The target is a bacterial alkanesulfonate monooxygenase.

Target sequence: MTQQAPDKINVFWFLPTHGDGRYLGTTEGGRPVDLPYLQQVALAADSLGYYGVLIPTGKSCEDSWLVASALAPLTRRLRYLVAVRPGLQPPTLAARMAATLDRLSEGRLLINVVTGGDPVENKGDGIFLSHSERYQVTREFLDIYTRLLRGEKVDYHGEHIHVEGR

Starting nanobody, numbered sequentially along the chain: QVQLQESGGGLVQAGGSLRLSCAGSGRDVFRREVAWFRQAPGKEREFVSSILIRRGDTVYRDSVKGRFTIARDNAANAVYLQMNSLKPEDTAVYYCAAFNPVLLLDYWGQGTQVTVSS

Predicted complex (target, then binder):
Amino acid sequence: MTQQAPDKINVFWFLPTHGDGRYLGTTEGGRPVDLPYLQQVALAADSLGYYGVLIPTGKSCEDSWLVASALAPLTRRLRYLVAVRPGLQPPTLAARMAATLDRLSEGRLLINVVTGGDPVENKGDGIFLSHSERYQVTREFLDIYTRLLRGEKVDYHGEHIHVEGR
Amino acid sequence: QVQLQESGGGLVQAGGSLRLSCAGSGRDVFRREVAWFRQAPGKEREFVSSILIRRGDTVYRDSVKGRFTIARDNAANAVYLQMNSLKPEDTAVYYCAAFNPVLLLDYWGQGTQVTVSS
Repeated sequence: MTQQAPDKINVFWFLPTHGDGRYLGTTEGGRPVDLPYLQQVALAADSLGYYGVLIPTGKSCEDSWLVASALAPLTRRLRYLVAVRPGLQPPTLAARMAATLDRLSEGRLLINVVTGGDPVENKGDGIFLSHSERYQVTREFLDIYTRLLRGEKVDYHGEHIHVEGR
Repeated sequence: QVQLQESGGGLVQAGGSLRLSCAGSGRDVFRREVAWFRQAPGKEREFVSSILIRRGDTVYRDSVKGRFTIARDNAANAVYLQMNSLKPEDTAVYYCAAFNPVLLLDYWGQGTQVTVSS
């Protein structure tokens, strides 16, 4: 997490990508998610001086990368906090997506590295790694990810992740 | 290895001007957000101004609006803070910071002293 000066607080607005529902993670009592609604929330947060929006992840939420990509060109100062999920994405794809959205948002992309999560939801996404394996995958992932974003050539032969010719 | 170095501080009379410069070693140090902070003796460090490098959007603390200007100097790989109409309450150590949240990196300078006498 980036350290800020003591008298500056970065305030984030929650972006409701499953609608404004009475019960988070369900469709009961919820408002349908559509682009005009998300635009209204993002524009309001931008005009009110919020530092950024937190875009939730989960099986009931819209994809945070796609939502951020659709909204970032429409706002001026608002930053977009988007999840990177080691074990779900290859680090090469994640680096490309981050570089692209960073450019499209003109430097307003923020990255949240999500290493844990609900075991049931992980299995639904095809992730069967143990706790210790997730830690190792995350370390290898971030090593590759950051080196690629710095423009380094990467040949990496880790315990869990292998990348050649990149 | 990225390093930030502030320069341009010093002693100036109230009403005077100073120009602080933040120079960075490294091609990409000023790609995102650059900010100036200041800390007076016995006080907490406070935000002064920031610039979003790519769009050029700036933010200023209310007490310095209209007197201070932050801008980039692409030719020198530097960001400067022009401080006009200086007041004794502007006396502080001024710090430059560069933030790159995609690489999960923050860079800070060593600080430069600004002293405004009456």

All structures and binding outcomes here are computed predictions, and none was checked by experiment.

## Mutant 1: V102T

Val102, in the binder's CDR3, had no assignable contacts because the starting design lacked a reliable binding mode. Threonine scored below it in predicted binding, and the substitution was dropped. The mutant could not be placed reliably either, leaving no contacts to explain the decline.

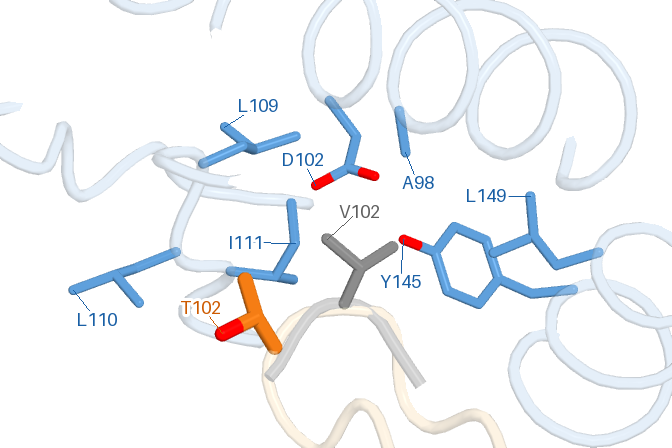
V102T near target Ala98, Asp102 and Leu109, with the old side chain gray, the new one orange and target residues blue. Throughout, dashed lines are the polar contacts of just the one model drawn; the discussion ignores those that don't recur across predictions.

## Mutant 2: V102L

The same valine became leucine. Predicted binding improved, and this became the working design. A defined complex emerged, with Leu102 against target Ala98, Asp102 and Leu109 and its backbone hydrogen-bonded to target Tyr145. Leucine probably reached a largely nonpolar patch that valine and threonine were too short to fill.

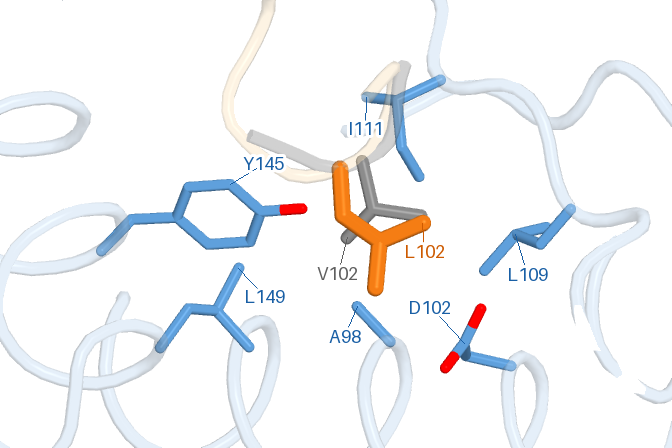
V102L beside target Ala98, Asp102, Leu109 and Tyr145.

## Mutant 3: R54G and R55G

In CDR2, Arg54 formed a salt bridge with target Asp102 and touched Glu106 and Gly107. Arg55 paired with target Glu106 and hydrogen-bonded to the Arg76 backbone, despite nearby positive charge from Arg76 and Arg108. The double substitution was predicted to weaken binding greatly and was discarded. No dependable complex remained, plausibly because both salt bridges were gone and the glycines loosened the loop.

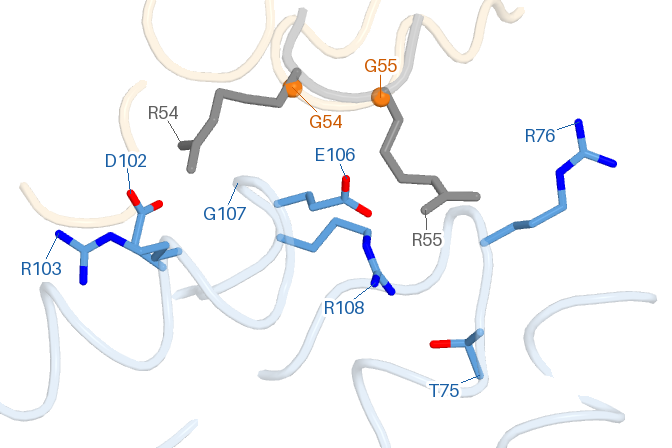
R54G and R55G overlaid on the earlier design's pose, near target Arg76, Asp102 and Glu106.

## Mutant 4: E33W and R54Y

Glu33 in CDR1 hydrogen-bonded to target Tyr51 and formed a salt bridge with Arg79, while the binder's Arg54 paired with target Asp102. Aromatics at both positions were computed to be highly unfavorable and were not kept. The binding mode became uncertain; lost charge pairs or added bulk at either site could have been responsible.

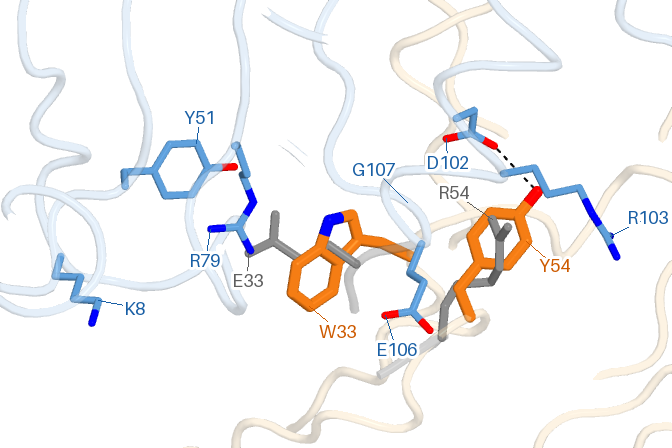
E33W and R54Y with target Tyr51, Arg79 and Asp102.

## Mutant 5: R32S and L102R

Arg32 in CDR1 formed a salt bridge with target Asp102, and the binder's Leu102 lay against target Ala98, Asp102 and Leu109. Predicted binding was essentially unchanged, so the working design stood.

The binder shifted, with Ser32 hydrogen-bonding to the target's Gly107 backbone. Arg102 touched target Asp102 and Leu149 and retained the backbone bond to Tyr145. The binder's Arg31 took up a salt bridge with Asp102, Arg55 and Leu104 reached target Arg108 and Val113 respectively, and Phe37 left target Pro6. Gains may have offset losses.

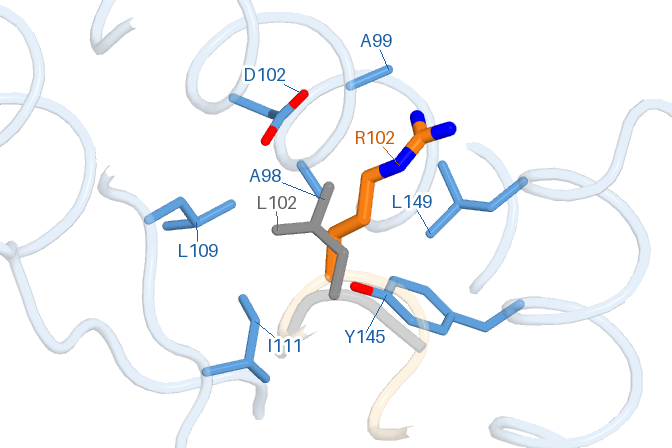
L102R among target Ala98, Asp102, Tyr145 and Leu149.

## Mutant 6: R32H

This time only Arg32, a salt-bridge partner of target Asp102, was replaced. Histidine was expected to help binding and joined Leu102 in the working design. It hydrogen-bonded to Asp102 and rested against target Gly107, although framework Phe37 lost target Pro6. The compact ring may have suited this spot by supplying a polar bond and close packing together.

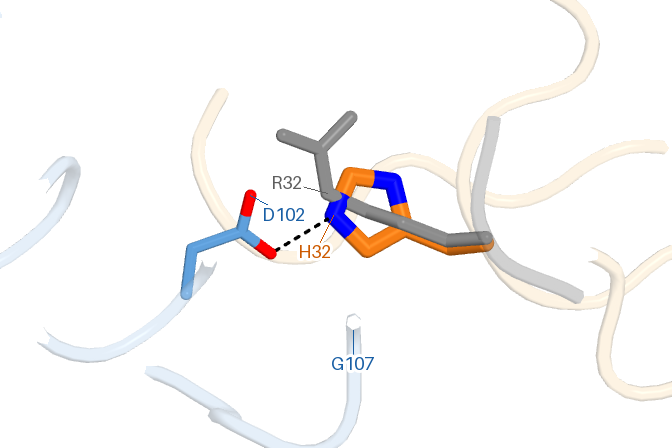
R32H next to target Asp102 and Gly107.

## Mutant 7: V59W

Val59 in CDR2 made no persistent contact with the target. Tryptophan left predicted binding about the same and was not adopted here. Its ring lay against target Arg77 and Arg79, and the binder's Thr58 gained a backbone hydrogen bond to Arg77. These extra contacts brought no evident benefit.

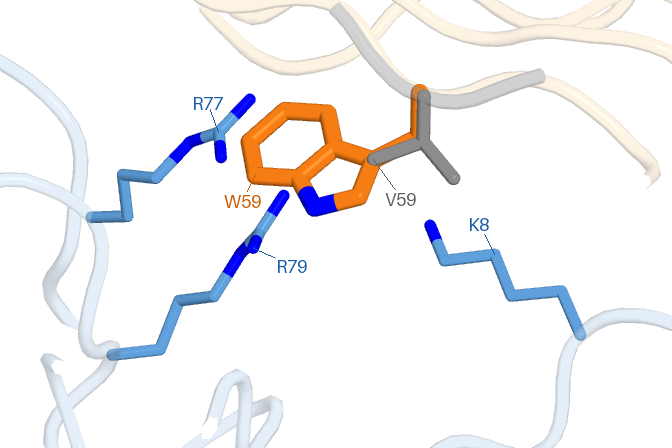
V59W alongside target Arg77 and Arg79.

## Mutant 8: L52Y

Leu52 in CDR2 rested against target Arg108. With tyrosine, predicted binding was sharply reduced, so leucine stayed. Tyr52 instead touched target Arg79 and hydrogen-bonded to the Gly107 backbone, and the binder's Arg54 gained contacts with Gly107 and the Asp102 backbone. However, the binder's Glu33 lost its salt bridge to Arg79, which may have outweighed those gains.

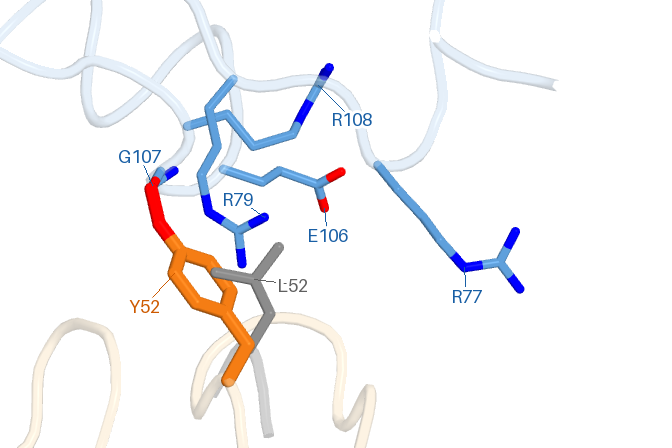
L52Y among target Arg79, Gly107 and Arg108.

## Mutant 9: L105M

Leu105 in CDR3 only grazed target Arg150. Methionine made no appreciable difference to predicted binding and was set aside. It found no lasting contact, and the neighboring Leu104 lost touch with target Ile111. Position 105 seemed peripheral.

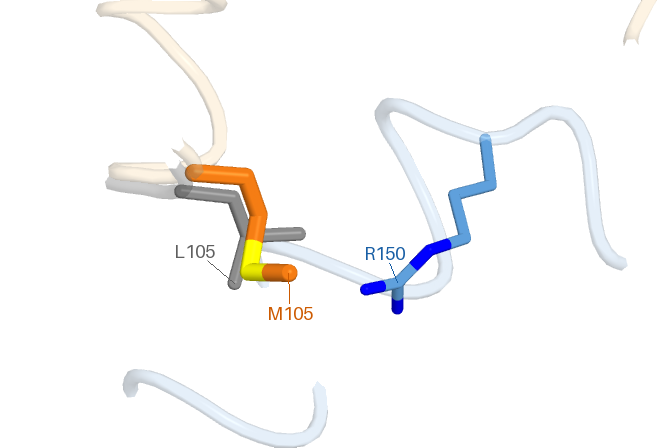
L105M near target Arg150.

## Mutant 10: L103D

Leu103 in CDR3 sat against Thr146, Leu149 and Arg150 on a target helix. Aspartate was expected to hurt binding severely and was rejected. The model no longer settled on a complex. Even with Arg150 nearby, a short, charged side chain was probably a poor substitute for nonpolar packing.

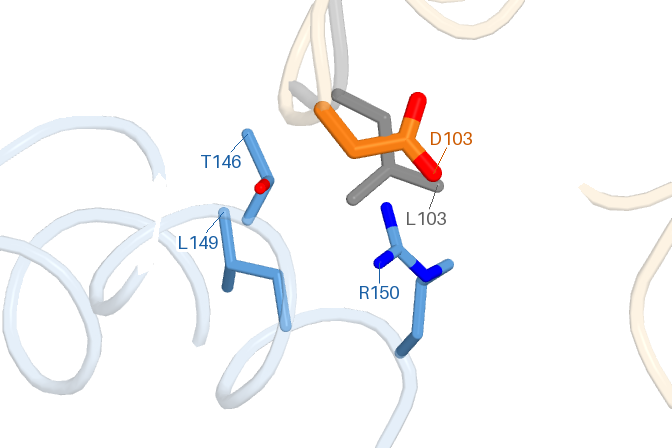
L103D facing target Thr146, Leu149 and Arg150.

## Mutant 11: L102F

In the working design, Leu102 touched target Ala98, Asp102, Leu109 and Leu149, with a backbone bond to Tyr145. Phenylalanine scored far below leucine in predicted binding and was dropped. No reliable placement was found, suggesting that a rigid ring fitted poorly where leucine, and even the flexible arginine, had been accommodated.

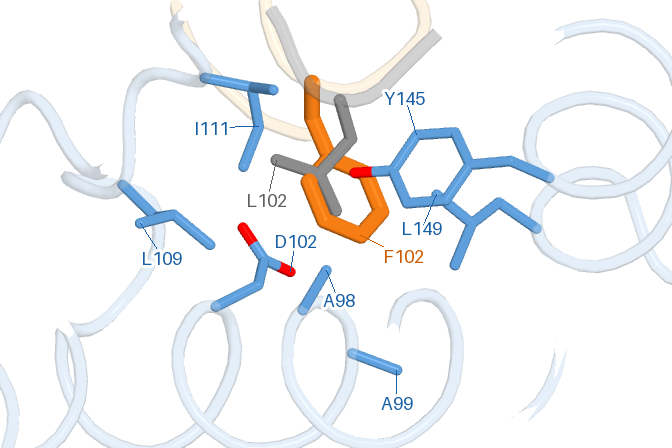
L102F surrounded by target Ala98, Asp102, Leu109 and Leu149.

## Mutant 12: E33Q and D57N

The binder's Glu33 bonded to target Tyr51 and Arg79, and Asp57 in CDR2 formed a salt bridge with target Arg77. Converting both to amides was predicted to weaken binding markedly, so the acids stayed. The complex became ill-defined. Since the shapes hardly changed, lost negative charge was the likely cause, though the two contributions could not be separated.

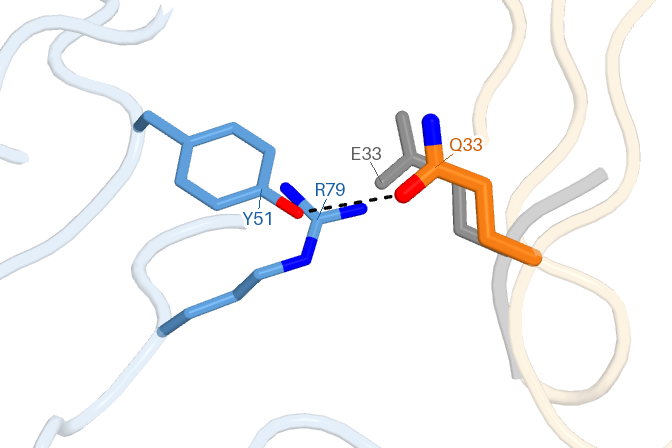
E33Q with target Tyr51 and Arg79.

## Mutant 13: H32T

The binder's His32 hydrogen-bonded to target Asp102 and touched Gly107. Threonine was computed to be unfavorable, and histidine was retained. Thr32 kept the Gly107 contact but lacked the hydrogen bond, probably because it was too short to reach Asp102.

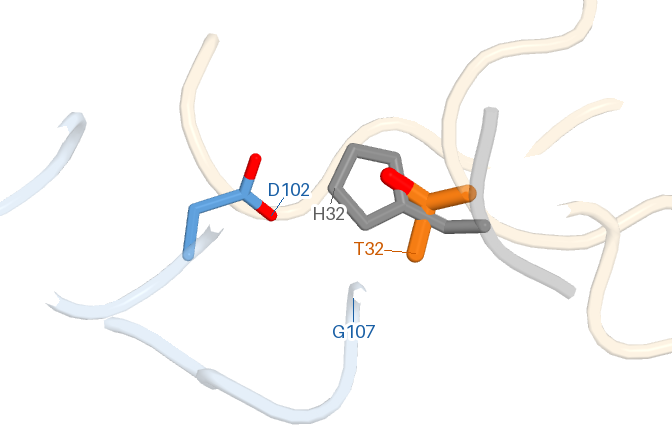
H32T beside target Asp102 and Gly107.

## Mutant 14: L102Y

Tyrosine replaced the binder's Leu102, which had nestled among target Ala98, Asp102, Leu109 and Leu149. Predicted binding was greatly reduced, and leucine remained. As with phenylalanine, no trustworthy binding mode emerged, reinforcing the inference that this site disfavored aromatic rings.

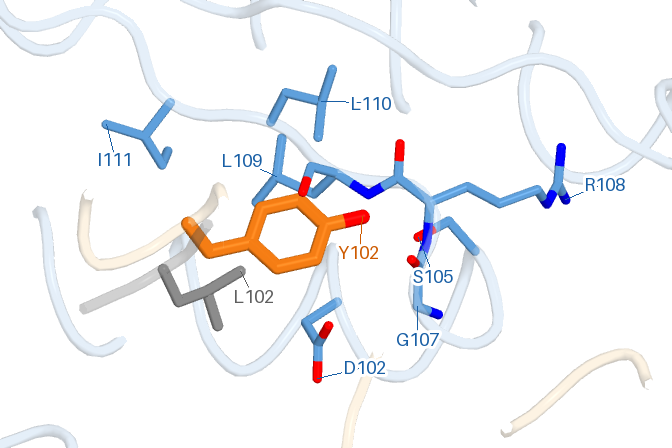
L102Y overlaid on the earlier design's pose, near target Asp102, Leu109 and Ile111.

## Mutant 15: L52Q and R55L

The binder's Leu52 touched target Arg108, while Arg55 bonded to target Glu106 and the Arg76 backbone. This pair scored far below the working design in predicted binding and was discarded. Gln52 merely brushed target Arg79 and Gly107, and Leu55 lay against Arg108 without arginine's polar bonds. The binder's Glu33 also lost both Tyr51 and Arg79 on the target. As with L52Y, the damage may have extended beyond the substituted positions.

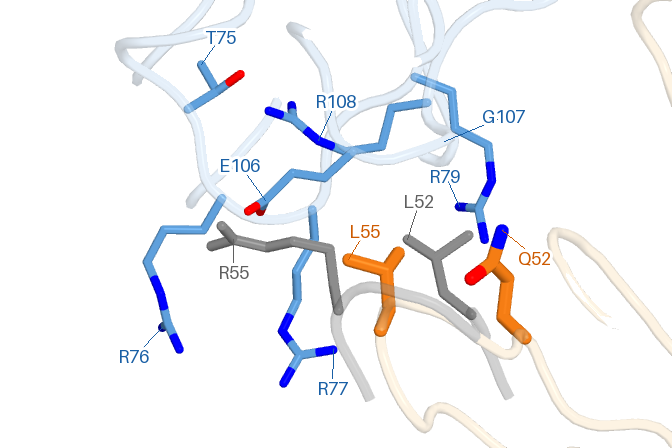
L52Q and R55L near target Arg76, Arg79, Glu106 and Arg108.

## Mutant 16: R55W

The binder's Arg55, partner of target Glu106 and the Arg76 backbone, was now changed alone. Tryptophan was expected to hurt binding substantially and was not kept. The binder had no convincing placement, suggesting that arginine's polar bonds mattered more than any repulsion from neighboring target arginines.

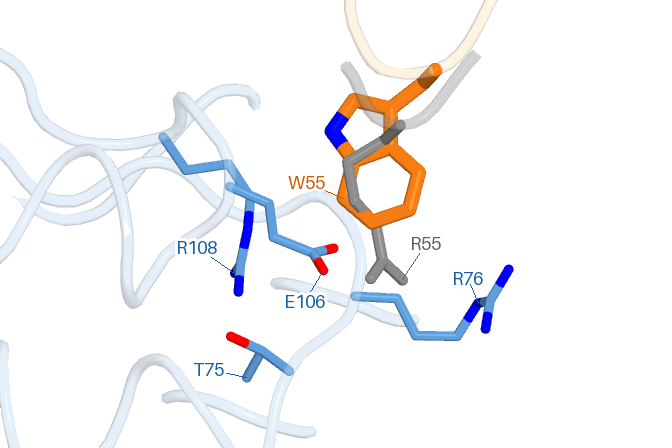
R55W among target Arg76, Glu106 and Arg108.

## Mutant 17: V59W and N100Q

Neither Val59 in CDR2 nor Asn100 in CDR3 contacted the target consistently. Together, the substitutions were predicted to strengthen binding, and both were kept. Trp59 again lay against target Arg77 and Arg79, while Gln100 had no steady target partner. V59W alone had been neutral, so Gln100 may have acted indirectly or in concert with it, but the contacts did not explain the gain.

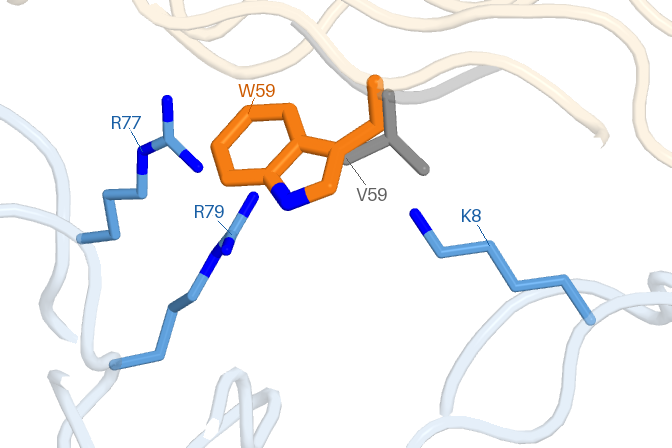
V59W against target Arg77 and Arg79.

## The final design

The best design carried R32H, V59W, N100Q and V102L. It scored far above the start in predicted binding, although its modelled interface was only moderately certain.

Final sequence: QVQLQESGGGLVQAGGSLRLSCAGSGRDVFRHEVAWFRQAPGKEREFVSSILIRRGDTWYRDSVKGRFTIARDNAANAVYLQMNSLKPEDTAVYYCAAFQPLLLLDYWGQGTQVTVSS

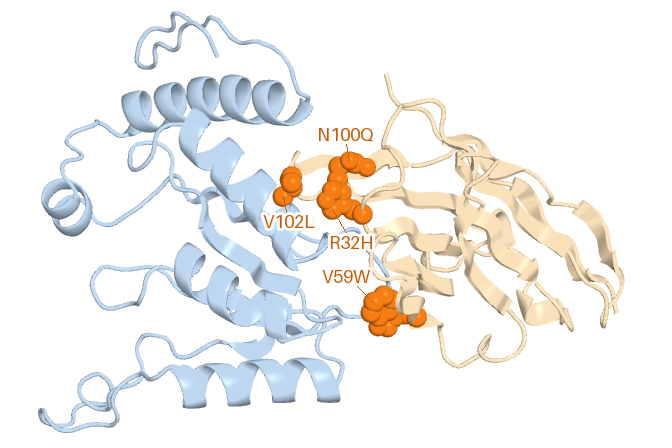
The final complex, with the target pale blue, the binder pale orange and side chains that differ from the start as orange spheres.

## What the target wants from a binder

The predictions favored a nonpolar CDR3, with Leu102 against target Ala98 and Leu109, and Leu103 against Thr146, Leu149 and Arg150. The binder's Pro101 and Leu104, never varied, covered target Leu110, Ile111 and Val113.

In CDR1 and CDR2 they favored complementary polar groups: His32 and Arg54 toward target Asp102, Arg55 toward Glu106, Glu33 toward Tyr51 and Arg79, and Asp57 toward Arg77. Support for Glu33, Arg54 and Asp57 came only from double substitutions. Leucine was preferred at binder position 52, and Trp59 helped only alongside Gln100.

The predictions argued against short or aromatic side chains at binder position 102, aspartate at 103, tyrosine at 52, and removing the charged partners of the target's acids and arginines. Added contacts alone were a poor guide, especially when an existing salt bridge disappeared.